# Recognition of dihydroneopterin triphosphate diphosphatase by a helical minibinder

The target was dihydroneopterin triphosphate diphosphatase from Pseudomonadota, an enzyme of bacterial folate synthesis.

Target sequence: MSGKKKIPISVLVVIHDVDKNILLLERSDKKGYWQSVTGSLDSYREPLFDAAKRELKEETGIDADRFELKDWNIARHFKIFRHWAHRYPEDVKFNREYFFSILIPKDLQIKLSPREHSSYCWLNSAEAIERCFSWTNKEAIRDLVKHSSSSK

Starting minibinder, 66 residues: MTREELVKKYSYLKKALGMSDETMEELADFIRDEKVPMSYVELVLDALYEIALENVGPEELRRLMQ

Predicted structure:
């Protein structure tokens, strides 16, 4: 029986506080690579909102039901990095990523999964954009800041 | 459109996305699952279509969809 391949549909959750400071996590498998919470659907049957909640809990210990998790209803495609390509079906080159955000207090206790992430930090939005490694993550943080400006 | 008609309509995804027989059967079973709202089935199929379009390009995708 072949190993289970990732579904090329995923979520990304921008974690922020009231001041739009951004929480980033450092990958355990690649030092110096910082990101928001991300992950693929576990099955086609898993709703995107449920995947976002599950990934938040697994990666940071955040119980999304206690906070305001927002579905942006926005998707972007990214080219799957060569390093991780073996985790997807052979001919799949792109992943479709859906975007969410969650507002939490900055002092909330974060519980990392050491298998996935080795450290975390809070950064202002400009520094978070510089620090995160993927272009879709950078765009998501830019989108957060843009919407915050118009809402005020 | 019926769930069986959707399974047939989207059969091109197997080749366009490099799915194994097992993966394609899992997708077909998902489409047929009457417990899943049709709107959610359509969301997933639309997502897979968009990935396929990016993966093989519009000309090849049209050929596969024939």
């Amino acid at each position: 029986m072949s190993g289970k391949k990732k579904i090329p549909i995923s979520v990304l959750v921008v974690i922020h506080d009231v001041d739009k400071n951004i929480l980033l996590l450092e990958r355990s498998d690649k030092k110096g690579y910082w990101q928001s919470v991300t992950g693929s659907l576990d099955s086609y049957r898993e709703p995107l909102f449920d995947a976002a909640k599950r990934e938040l809990k697994e990666e940071t210990g955040i119980d999304a039901d206690r906070f305001e998790l927002k579905d942006w209803n926005i998707a972007r495609h990214f080219k799957i990095f060569r390093h991780w390509a073996h985790r997807y079906p052979e001919d799949v080159k792109f992943n479709r990523e859906y975007f969410f955000s969650i507002l939490i207090p900055k002092d909330l206790q974060i519980k990392l999964s050491p298998r996935e992430h080795s450290s975390y930090c809070w950064l202002n939005s400009a520094e978070a954009i510089e620090r995160c490694f993927s272009w879709t993550n950078k765009e998501a943080i830019r989108d957060l800041v843009k919407h915050s400006s118009s809402s005020k | 459109m019926t769930r069986e008609e959707l399974v047939k309509k989207y059969s091109y995804l197997k080749k366009a996305l490099g799915m194994s027989d097992e993966t394609m059967e899992e997708l077909a079973d998902f489409i047929r699952d009457e417990k899943v709202p049709m709107s959610y089935v359509e969301l997933v199929l639309d997502a897979l279509y968009e990935i396929a379009l990016e993966n093989v390009g519009p000309e090849e995708l049209r050929r596969l969809m024939q």

The site on the target included a loop running from Tyr44 to Pro47, the helical residue Leu48, and loop and strand residues around Pro8, Ile9 and Asp91 to Arg96. The binder approached it mainly through its second and third helices.

Each candidate carried one mutation of the binder and was compared with the running best, initially the starting design. All structures and effects were computed, and none was confirmed by experiment.

## 1. Val44Trp

Binder Val44, in helix 3, rested against target Tyr44. With tryptophan there, the modelled interaction got weaker, and no reliable binding pose emerged. The indole was probably too bulky for the space beside the target loop.

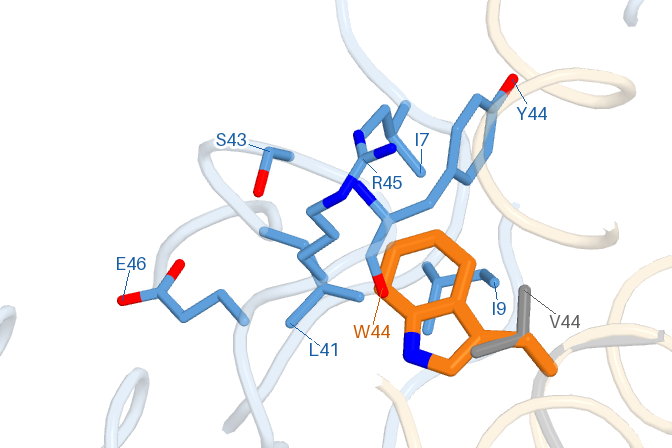
Val44Trp overlaid on the earlier pose, with the old side chain gray, the new one orange, and target residues including Ile9 and Tyr44 blue. Only one of the repeated predictions is pictured each time, with dashes for its possible hydrogen bonds; a bond that most other predictions lack is treated as absent in the text.

## 2. Met19Val

Valine replaced Met19, a binder loop residue that only grazed target Tyr44. The mutation was predicted to be deleterious and left the binder's placement uncertain. So faint a contact hardly explained the result, although a branched side chain may have suited the loop poorly.

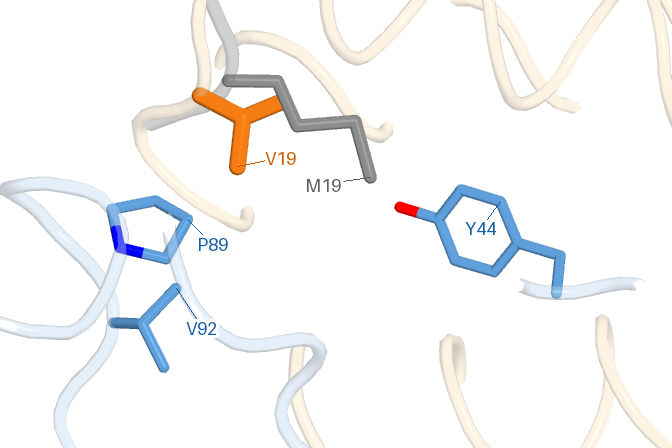
Met19Val overlaid on the earlier pose, near target Tyr44, Pro89 and Val92.

## 3. Tyr12Phe

Tyr12, in binder helix 1, had no persistent contact with the target. The phenylalanine candidate underperformed in silico and gave no well-defined complex. Interface contacts offered no explanation; perhaps the hydroxyl supported the binder's own fold.

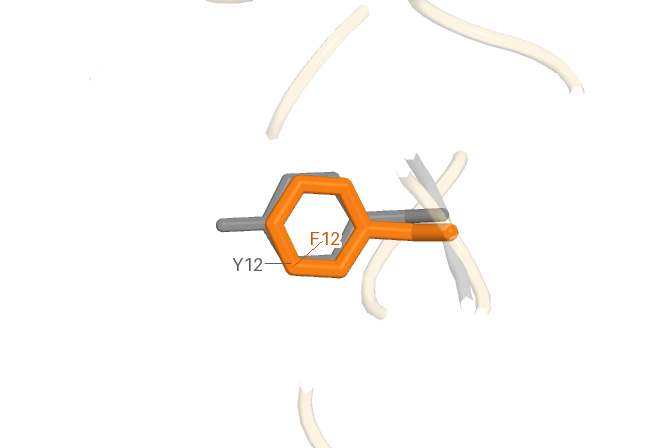
Tyr12Phe, with no target residue close enough to be drawn.

## 4. Leu48Glu

Binder Leu48, in helix 3, lay against Ile9 on a target strand. The predicted effect of glutamate was negative, and the binder could not be positioned reliably. Partly burying a carboxylate against a hydrocarbon side chain was the likely cost.

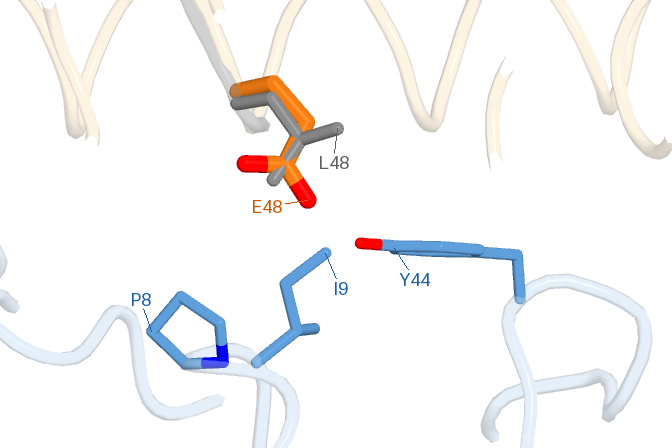
Leu48Glu overlaid on the earlier pose, near target Pro8, Ile9 and Tyr44.

## 5. Asn55Glu

Asn55, in binder helix 3, hydrogen-bonded to the backbone of target Asp91 and Lys93 and touched Val92 and Lys93. Glutamate was predicted to be harmful, with no dependable pose. Being longer and lacking the amide's hydrogen-bond donor, it probably could not reproduce those bonds.

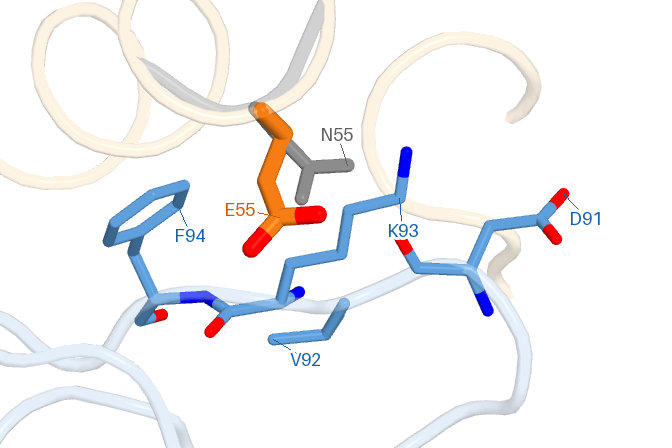
Asn55Glu overlaid on the earlier pose, beside target Asp91 to Phe94.

## 6. Ile51Glu

Glutamate replaced binder Ile51, which reached from helix 3 to target Pro8 and Arg96. The modelled interaction weakened, and its geometry became uncertain. Any attraction to the arginine apparently failed to repay the loss of nonpolar packing.

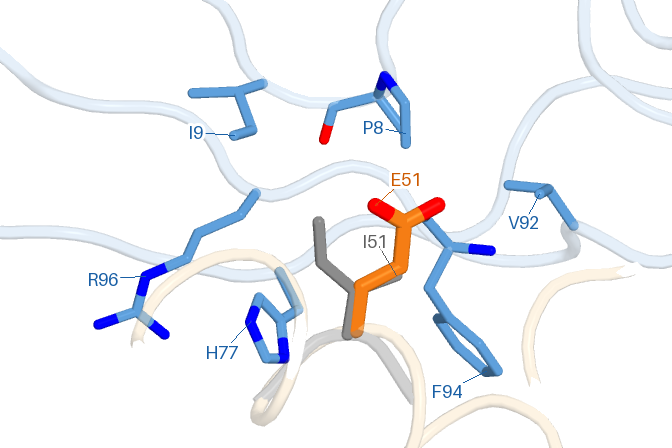
Ile51Glu overlaid on the earlier pose, near target Pro8, Phe94 and Arg96.

## 7. Leu17Ile

Binder Leu17 linked helix 1 to target Val92. Its isomer isoleucine was predicted to be deleterious, and no convincing complex formed in the model. Since size and hydrophobicity were nearly unchanged, the difference may have lain in shape or in leucine's greater preference for helices.

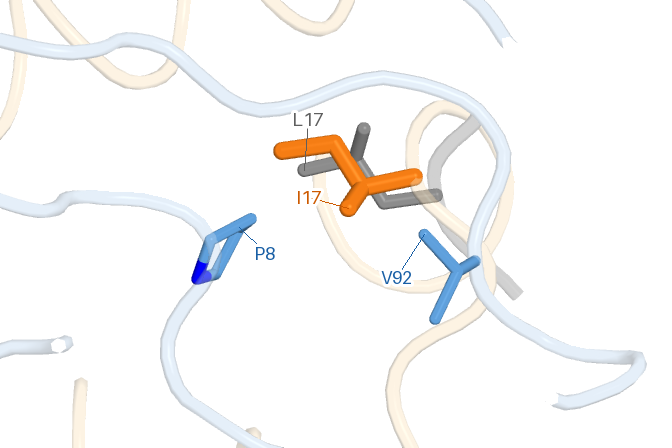
Leu17Ile beside target Pro8 and Val92.

## 8. Glu26Ile

Glu26, in binder helix 2, leaned on target Tyr44. The candidate bearing isoleucine underperformed in silico, with no trustworthy placement. Added hydrophobicity was evidently not enough, and this position may have favored a flexible side chain with a water-compatible tip.

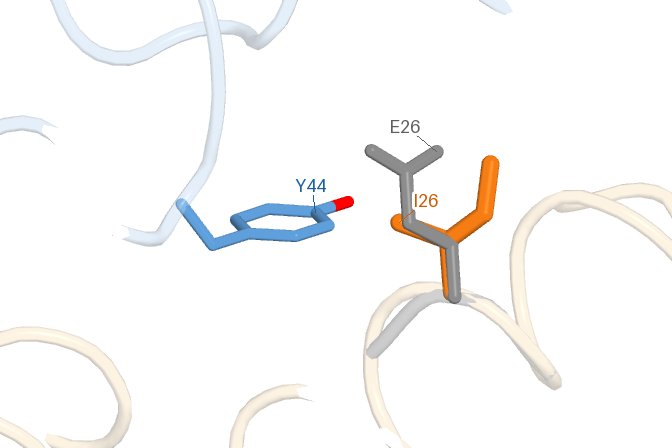
Glu26Ile overlaid on the earlier pose, beside target Tyr44.

## 9. Leu17Arg

Binder Leu17, the helix 1 partner of target Val92, was changed to arginine. The predicted effect was negative, and the pose was unresolved. Taken with the isoleucine result, this suggested that both the shape and the nonpolar character of leucine mattered.

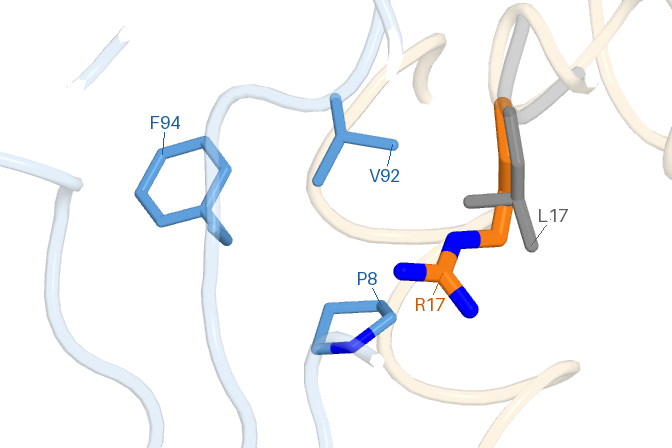
Leu17Arg overlaid on the earlier pose, near target Pro8, Val92 and Phe94.

## 10. Ile51Val

Binder Ile51, seated against target Pro8 and Arg96, was shortened by one carbon to valine. The modelled interaction got stronger, and this candidate became the running best. Val51 kept both partners, while binder Asn55 ceased to pack against target Lys93. The contacts did not clearly explain the gain, but a smaller group that remained nonpolar, unlike glutamate, may have let helix 3 settle more comfortably.

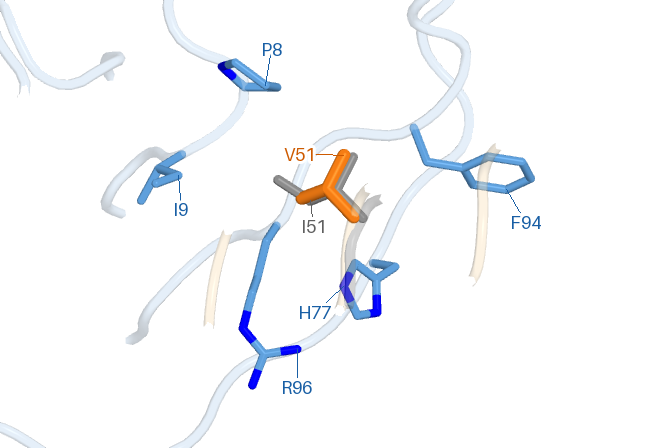
Ile51Val among target Pro8, Ile9, His77, Phe94 and Arg96.

## 11. Asp33Gln

Asp33, in a binder loop, formed a salt bridge with target Arg45. Glutamine was predicted to be strongly deleterious and yielded no reliable pose. A neutral amide cannot form a salt bridge, so the charge pair was probably an important anchor.

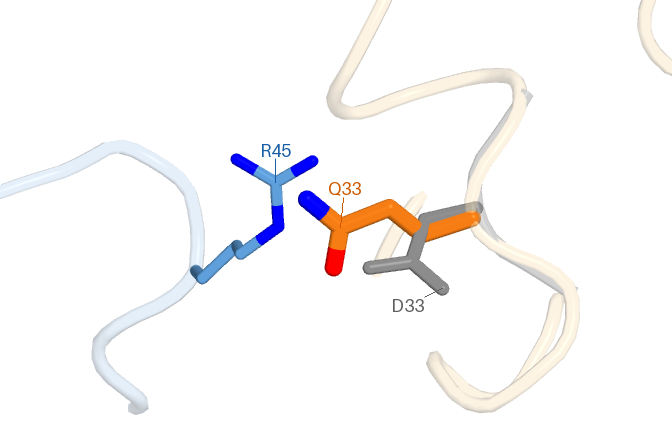
Asp33Gln overlaid on the earlier pose, beside target Arg45.

## 12. Phe30Val

Phe30, in binder helix 2, lay across target Tyr44 and Arg45. Valine was predicted to be harmful. It still touched both residues, but binder Asp29 lost its hydrogen bond to Arg45, and binder Val44 parted from target Tyr44. New contacts from binder Thr23 to target Tyr44 and from binder Leu43 to target Leu48 apparently could not make up for the broad aromatic face.

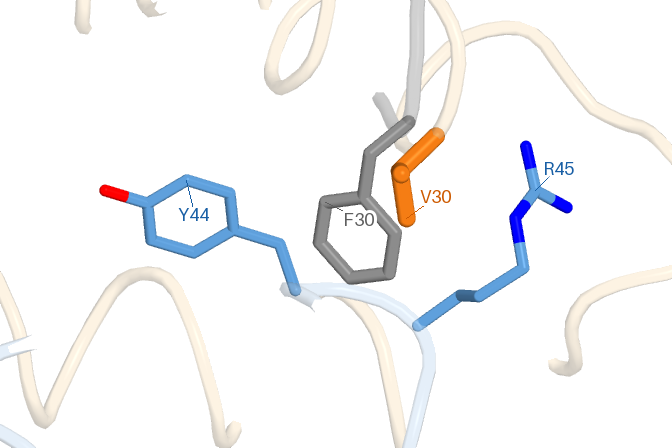
Phe30Val beside target Tyr44 and Arg45.

## 13. Leu27Met

Methionine replaced binder Leu27, a helix 2 residue pressed against target Tyr44. The candidate underperformed in silico. Met27 only brushed the tyrosine, suggesting that branched leucine filled this space better than a slender, flexible chain.

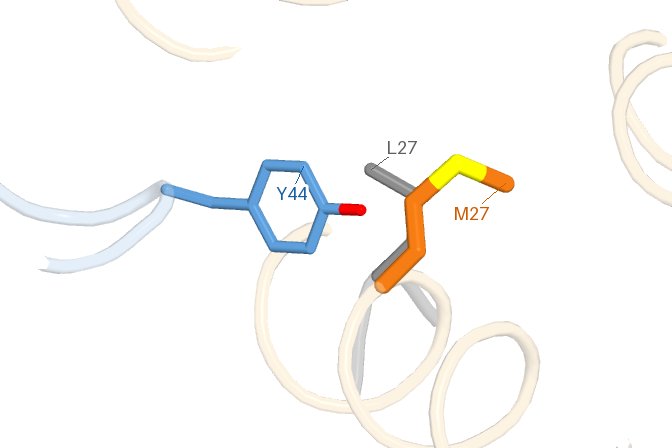
Leu27Met beside target Tyr44.

## 14. Asp29Tyr

Asp29, in binder helix 2, made a backbone hydrogen bond to target Arg45. With tyrosine, the modelled interaction got much weaker, and the binder had no settled position. A backbone bond alone did not explain this sensitivity; the bulky ring or the loss of negative charge near Arg45 may have been responsible.

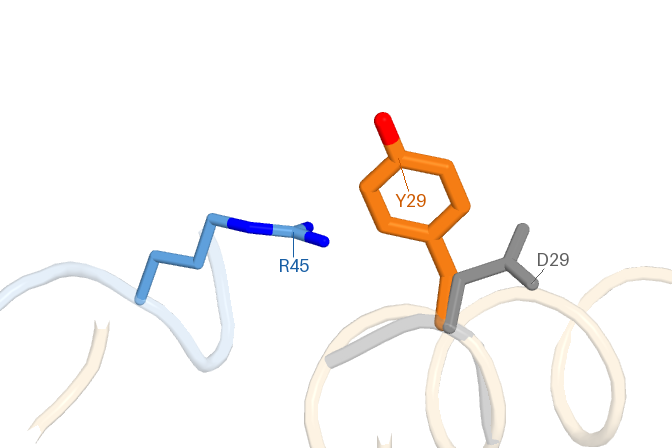
Asp29Tyr overlaid on the earlier pose, beside target Arg45.

## 15. Leu43Phe

Leu43, in binder helix 3, scarcely reached target Leu48. Phenylalanine was predicted to be highly beneficial and joined Val51 in the running best. The ring packed against target Leu48 and Tyr98, probably filling space that leucine had left open. Elsewhere, binder Asn55 shifted its packing from target Val92 to Lys93, and binder Tyr40 stopped packing against target Glu46.

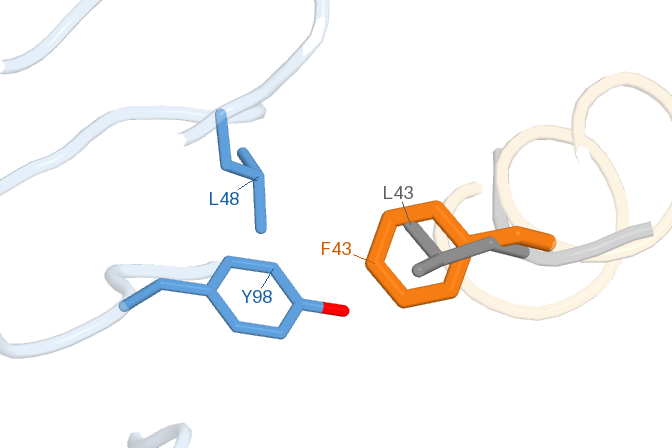
Leu43Phe beside target Leu48 and Tyr98.

## 16. Asp33Trp

Tryptophan replaced the binder's loop residue Asp33, which by now lay against target Arg45 as well as pairing with its charge. The predicted effect was strongly negative, and no credible pose remained. Although an indole can stack on arginine, this result and that of glutamine both pointed to a need for the carboxylate.

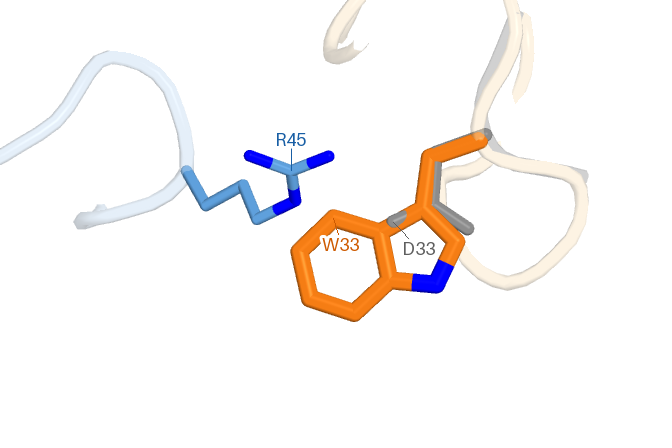
Asp33Trp overlaid on the earlier pose, beside target Arg45.

## 17. Tyr40His

Tyr40, in binder helix 3, hydrogen-bonded to the backbone of target Tyr44 and Glu46 and touched Arg45 and Pro47. The histidine candidate far outperformed the running best in silico and replaced it. His40 retained only the Tyr44 bond and the Arg45 contact, while binder Val36 came to rest on Arg45. The smaller ring may have let the target loop nestle closer while still offering it a hydrogen bond.

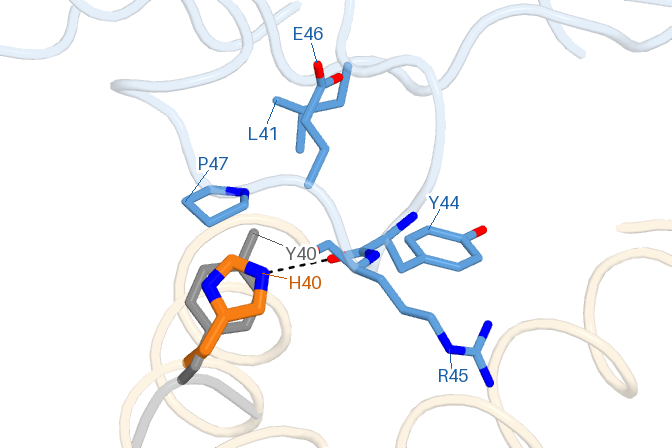
Tyr40His among target Leu41, Tyr44, Arg45, Glu46 and Pro47.

## The resulting design

The best candidate overall combined Ile51Val, Leu43Phe and Tyr40His. Its modelled interaction was much stronger than that of the starting design, and its interface was predicted with confidence.

Final sequence: MTREELVKKYSYLKKALGMSDETMEELADFIRDEKVPMSHVEFVLDALYEVALENVGPEELRRLMQ

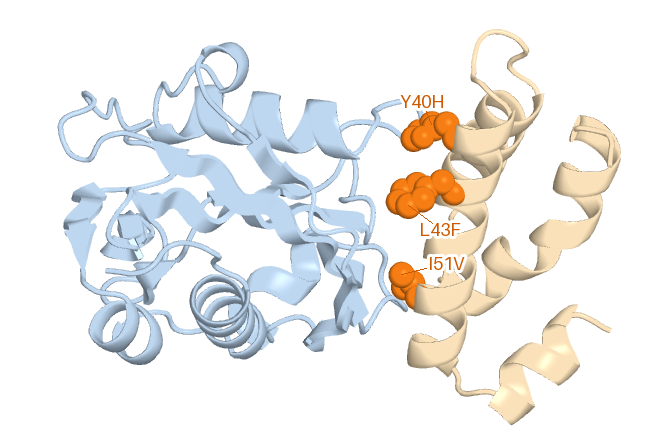
The final complex, with the target pale blue, the binder pale orange, and the mutated side chains His40, Phe43 and Val51 as orange spheres.

## What the target asked of a binder

Around target Tyr44 and Arg45, the predictions favored a charge pair set amid closely fitted packing. On the binder, this meant Asp33 for the salt bridge, an aromatic ring at 30, leucine at 27, a small nonpolar residue at 44, and a compact hydrogen-bonding ring at 40. Binder Glu26 and Asp29 were also preferred to their replacements, although neither was among the final contacts.

Across the rest of the site, the predictions favored phenylalanine at binder position 43 against target Leu48 and Tyr98, leucine at 48 against target Ile9, and valine at 51 against target Pro8 and Arg96. Binder Asn55 supplied an amide for the target backbone at Asp91 and Lys93, and binder Leu17 covered target Val92.

The predictions argued against charged replacements at binder positions 17, 48, 51 and 55, against bulky rings at 29 and 44, and strongly against losing the acid at 33. Even conservative mutations at 12, 17 and 27 were predicted to be harmful. Size had to be matched locally, with a larger side chain favored at 43 and smaller ones at 40 and 51.